Side-chain swaps in a nanobody designed against mannose-1-phosphate guanyltransferase

The target is a bacterial mannose-1-phosphate guanyltransferase, or possibly one domain of it: MDAVILAGGLGERLRPLTKIIPKPLLPVGERSVLEITLLGLKRSGVRRVFVALNYQSELFKAFLGDGSRWGLQVECSVEDIPLGTAGPLRLFATRLRRPFVVINGDILTNLDFRQLVRYHRRMQAWLTVVTKEIVLPLRYGVVTADGGYIRCVEEKPNLCAEVVAGIYACNPQVFDYIPERTYYTMPELIQRLLAEGKPVAQFPLHDYWLDIGQMEDYERAQELYVKGAFREVLESDGT

Our starting nanobody, numbered sequentially along its chain, is: QVQLQESGGGLVQPGGSLRLSCAASGTDVSDSDLGWYRQAPGKERELVASIDYDGLIDYAESVEGRFTISRDNVKNTLYLQMNSLKPEDTAMYYCRDFNTGSWGQGTQVTVSS

The predicted pose of the binder on its target:
Amino acid sequence: MDAVILAGGLGERLRPLTKIIPKPLLPVGERSVLEITLLGLKRSGVRRVFVALNYQSELFKAFLGDGSRWGLQVECSVEDIPLGTAGPLRLFATRLRRPFVVINGDILTNLDFRQLVRYHRRMQAWLTVVTKEIVLPLRYGVVTADGGYIRCVEEKPNLCAEVVAGIYACNPQVFDYIPERTYYTMPELIQRLLAEGKPVAQFPLHDYWLDIGQMEDYERAQELYVKGAFREVLESDGT
Amino acid sequence: QVQLQESGGGLVQPGGSLRLSCAASGTDVSDSDLGWYRQAPGKERELVASIDYDGLIDYAESVEGRFTISRDNVKNTLYLQMNSLKPEDTAMYYCRDFNTGSWGQGTQVTVSS
């Protein structure tokens, strides 16, 4: 099984911390976010990992080496223009001839990617999008109106949304729908595949998942680590 | 063009065995992720077993311990050994090349007393 890590972000919302250390290299307990991801991929049966780089690529290359430290084969590619969240996948099109998984470099999870690939195959999908339910409590009464009259009021409801979690399973055929050297996003790819009648599956995530976008998210990552959320992933760090 | 041809289906009594074959052309089974699916009448096509290019194997829970997926890289052929067959295993069986998304035409397996 092959995987792609998207590690091209600038980490602006975690500044000034990310002025020195890119988000995927931020420590969580004794490991970086990226190292936890690599160990999770290895545990899931991944052998080859492709890393899309932009900002601070030399630091990433120095950290990753050839991946033998984790029993993986690691190959990097550096984008010389901004390519978005799907555009970087095109950098590996000639090397990815089999179904593969994709994870954003700022995602922390204990997901078993083997289960994701099983699901992707079961659904017969071209693209499987991992999703997470976000629950946002509102502190106000919410009204529904029709014709200028209030029909209903709900006091302090929860707003629920199913969001894209930055984790995917892909067939190689998706590369035909990603333009070369062009800024292209995962929502754009999803919309393009749907418009072409291609199957796009949803994998609802119930495992630990954290998008490290702000300092409070980073603090939550430390708490999860102490609670042993990644114990099984880290225990696979045998030789 | 990738072409997949299944064979080895038939009628068998409960508890019997069959071995399905999927001969591939236009692709190299040693460099492919491959699988077996089945479709019972009125049901969705379901994944039964898979083998990736480096030998990682997965089974559906309903067949684990009874079915064995394997491949012969010299003959360029995928196999499904089905033991201890049950009436619930009655279906059209398809092989799939995950690299290209190609399907075979299918082979019928019928388990009846």

Every structure and every verdict on binding here comes from computation, not measurement.

1. Here we examine F98W, in CDR3, and predicted binding is enhanced by it. The phenylalanine packs against the target's P99 and R121. Tryptophan keeps that packing and adds a backbone hydrogen bond to the target's Q173, while the nanobody's T100 loses its own bond to Q173 and its W103 leaves the target's Q124. The broader ring plausibly covers the proline and arginine better. This mutant becomes the working design.

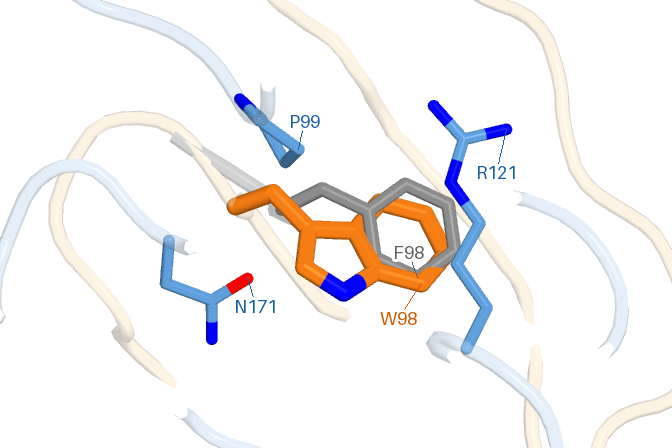
F98W beside the target's P99, R121 and N171, with the old side chain in gray, the new one in orange and target residues in blue. The close-ups each come from a single predicted structure, whose polar contacts are dashed; a bond that most other predictions lack is treated as absent in the text.

2. As a variant of the working design, D54W is predicted to be a far weaker binder. This CDR2 aspartate rests against the target's R47 and forms a salt bridge with it. With tryptophan, no reliable binding position emerges. Lost charge, added bulk or both could be responsible, and we keep D54.

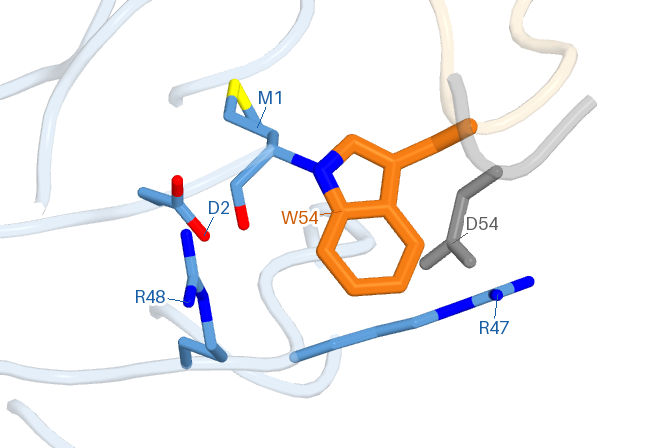
D54W with the target's M1, D2, R47 and R48.

3. So here's the deal with L56Y, also in CDR2: it binds better in the model. Like leucine, tyrosine lies against the target's R114, but it also hydrogen-bonds to the target's R118. Nearby, the nanobody's D52 gains a salt bridge to R121, and its D58 gives up the one to R114. A ring with a polar tip seems suited to these arginines, though the shifted bridges may matter too. Y56 joins the working design.

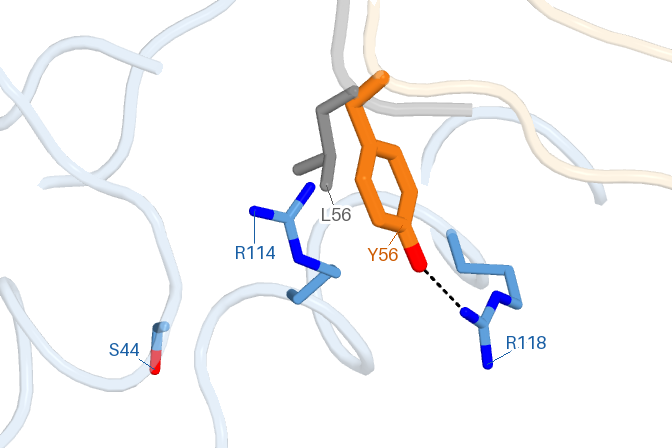
L56Y with the target's S44, R114 and R118.

4. Now we look at D33Q, in CDR1, and predicted binding is greatly diminished by it. The aspartate sits against the target's R98 and P99 and makes a salt bridge to R121. The glutamine mutant cannot be placed with any certainty. Glutamine can still hydrogen-bond, but it is neutral and longer, which suggests that this spot needs a compact negative charge. D33 stays.

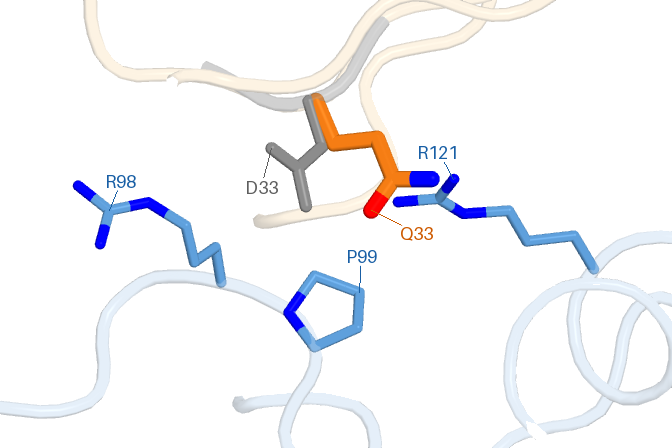
D33Q, laid onto the earlier design's pose, with the target's R98, P99 and R121.

5. Set against the working design, D58G is expected to be a much weaker binder. This CDR2 aspartate both touches the target's R118 and pairs with its charge. Glycine has no side chain to do either, and the model finds no convincing complex. The R118 pairing probably matters, although glycine may also loosen the backbone. We retain D58.

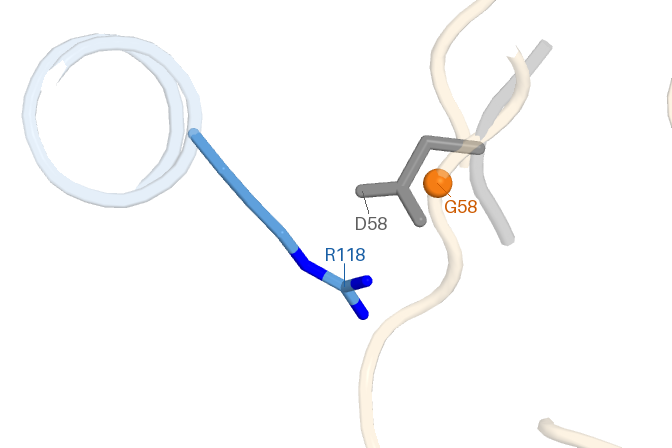
D58G with the target's R118.

6. Here's the story with S50Y, in CDR2: it is predicted to bind far worse. The serine, which began with a hydrogen bond to the target's R121, only grazes that residue in the working design. With tyrosine, the binding arrangement becomes uncertain. A light contact need not mean spare room, and the ring may crowd the arginine. We leave S50 alone.

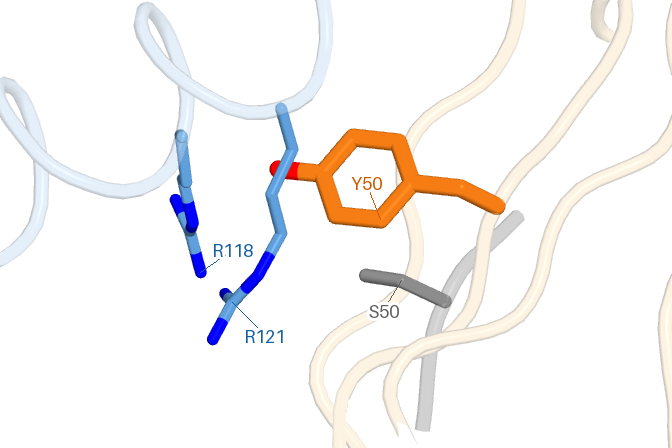
S50Y with the target's R118 and R121.

7. Next we examine W98R, back in CDR3, and computed binding is sharply reduced by it. The tryptophan lies against the target's P99 and R121, whereas the arginine mutant has no dependable fit. Both phenylalanine and tryptophan offer a flat, uncharged face here. Arginine gives that up and would bring a positive charge close to R121, a likely source of repulsion. W98 remains.

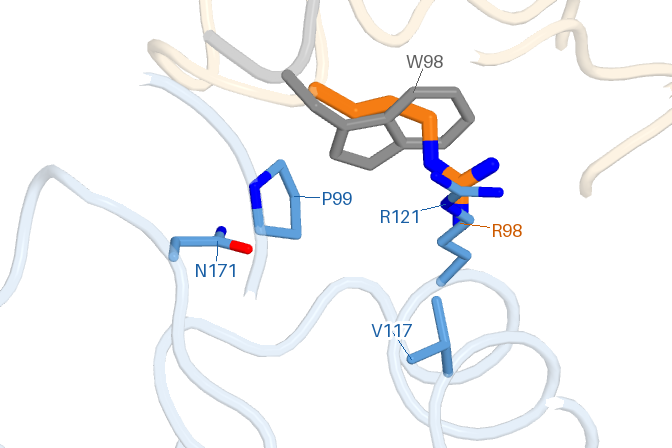
W98R, laid onto the earlier design's pose, with the target's P99, V117, R121 and N171.

8. As a variant of the working design, Y53H is a far weaker binder in the prediction. The CDR2 tyrosine leans on the target's R98. Histidine does too, and even adds a hydrogen bond to it, but the nanobody's neighbouring D52 loses its salt bridge to R121. That loss may contribute, though the contacts do not fully explain so large a drop. We keep Y53.

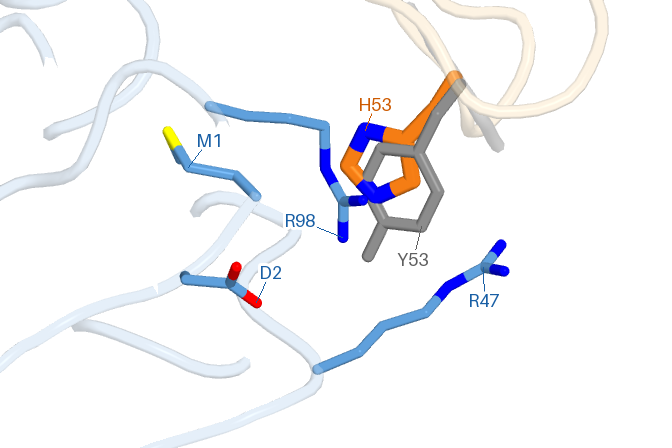
Y53H with the target's M1, D2, R47 and R98.

9. So here's the deal with D52E, in CDR2: it is predicted to bind better. The aspartate forms a salt bridge with the target's R121. Glutamate keeps it, packs against that arginine and also bridges to the target's R114. The charge is unchanged, so the gain likely comes from the reach of an extra methylene group. E52 is carried into the working design.

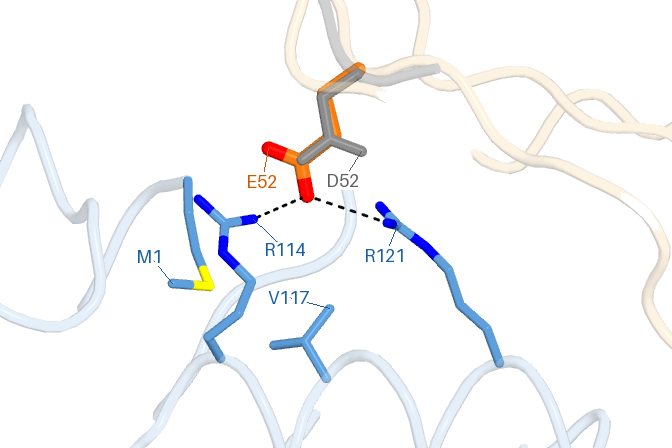
D52E with the target's M1, R114, V117 and R121.

10. Here we consider D31G, in CDR1, and modelled binding is diminished by it. The aspartate holds the target's R98 through a salt bridge and a backbone hydrogen bond, while glycine hardly reaches it. Even the backbone bond goes, so the acidic side chain may help hold this loop against the target. D31 stays.

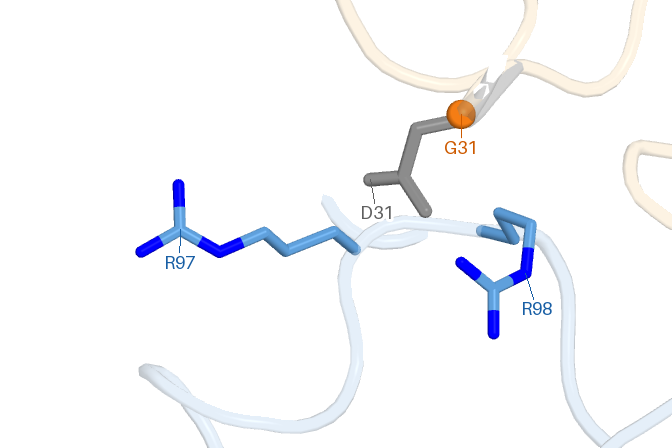
D31G with the target's R97 and R98.

11. Compared with the working design, Y53W is predicted to be a much weaker binder. Tyrosine is still resting on the target's R98, and with tryptophan the model settles on no credible complex. Since the smaller histidine also fares badly, this CDR2 site seems to depend on tyrosine's particular shape or hydroxyl, beyond simply having an aromatic ring. Y53 is retained.

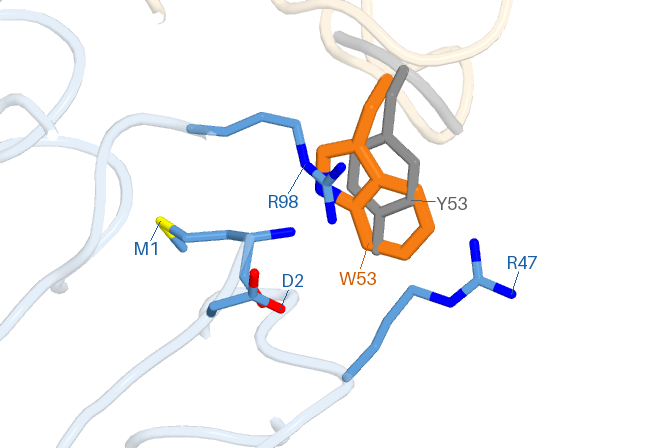
Y53W, laid onto the earlier design's pose, with the target's M1, D2, R47 and R98.

12. Here's how it goes with E52L: it binds far worse in the model. The CDR2 glutamate bridges the target's R114 and R121 and packs against the latter. Leucine could offer packing but no charge, and its mutant cannot be positioned reliably. Taken with the aspartate result, this suggests that the site needs an acid, preferably the longer one. We keep E52.

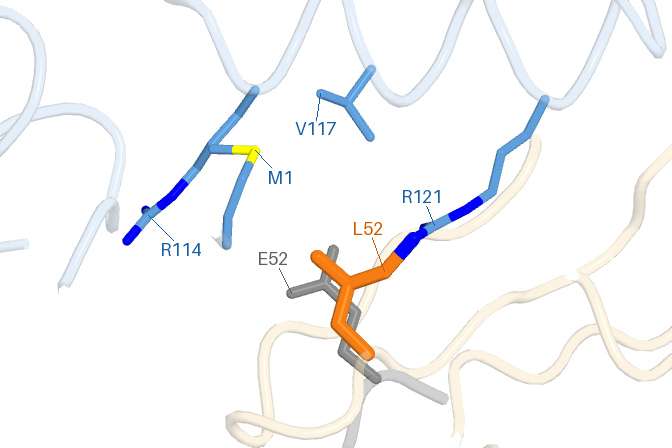
E52L with the target's M1, R114, V117 and R121.

13. Now we examine N99A, in CDR3, and predicted binding is greatly weakened by it. The asparagine nestles against the target's R97 and R98 and hydrogen-bonds to the backbone of R97, while its own backbone bonds to the target's Q173. Alanine yields no trustworthy complex, probably because it lacks the amide and much of the packing surface. N99 remains.

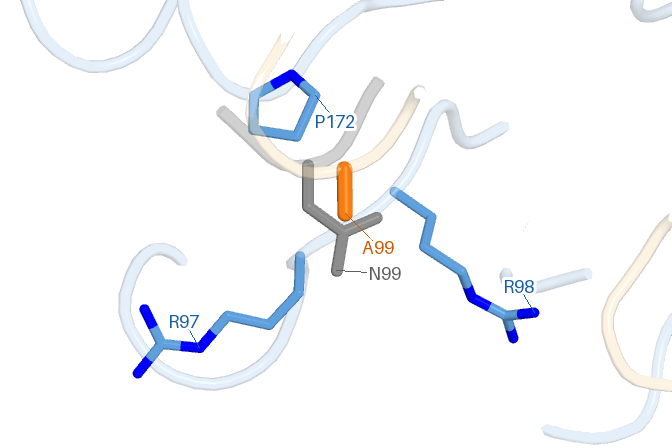
N99A with the target's R97, R98 and P172.

14. As a variant of the working design, N99R is expected to be a far weaker binder. Where asparagine fits against the target's R97 and R98, arginine leaves the docking in doubt. It can donate hydrogen bonds, but it is long and shares those neighbours' positive charge. Together with alanine, it points to a need for a compact, neutral, polar side chain. Again we keep N99.

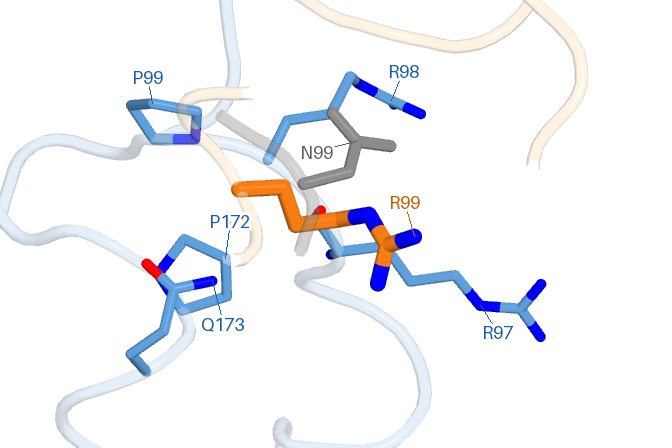
N99R, laid onto the earlier design's pose, with the target's R97, R98, P99, P172 and Q173.

15. And here's the deal with T100L, in CDR3: it is predicted to bind far worse. The threonine only brushes the target's Q173, yet the leucine mutant has no well-defined place on the target. So faint a contact does not explain the result; perhaps threonine helps shape the short loop. T100 stays.

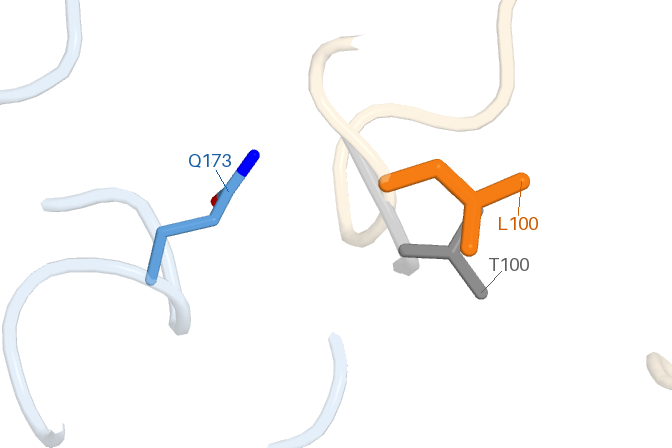
T100L with the target's Q173.

The best design overall carries F98W, L56Y and D52E. Its interface is modelled with confidence, and it is predicted to bind far better than the starting nanobody: QVQLQESGGGLVQPGGSLRLSCAASGTDVSDSDLGWYRQAPGKERELVASIEYDGYIDYAESVEGRFTISRDNVKNTLYLQMNSLKPEDTAMYYCRDWNTGSWGQGTQVTVSS

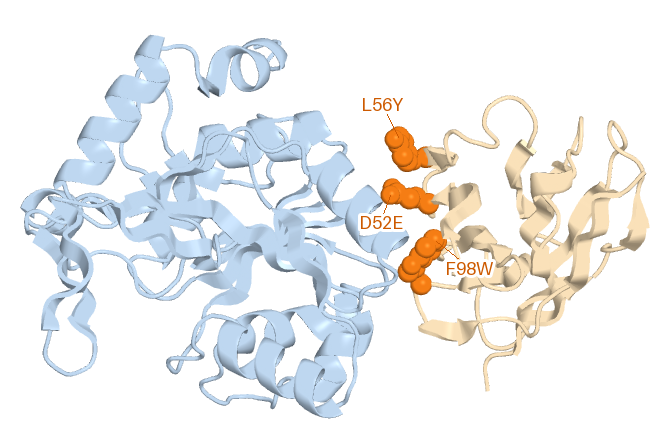
The whole final complex, with the target in pale blue, the nanobody in pale orange and the side chains that differ from the start as orange spheres.

So what does this target want? Its site is rich in arginines, and the predictions favor meeting them with acids. The nanobody's D31 pairs with the target's R98, D33 with R121, D54 with R47 and D58 with R118, while the longer E52 spans R114 and R121.

Alongside those charges, the predictions favor particular rings on the nanobody: tryptophan at 98 against the target's P99 and R121, tyrosine at 53 against R98, and tyrosine at 56 against R114. The Y56 hydrogen bond to R118 is absent from the final model, so its packing looks the more durable feature. Nanobody position 99 favors asparagine, which bonds to the backbone of the target's R97. The framework residues Y37, R45 and L47, never swapped here, complete the interface against the target's R121, R122 and Q124.

On the nanobody, the predictions argue against removing any of those acids, putting arginine at 98 or 99, trimming N99 to alanine, or exchanging Y53 for histidine or tryptophan. They also disfavor the bulkier replacements tried at S50 and T100, even though those residues make so little contact with the target.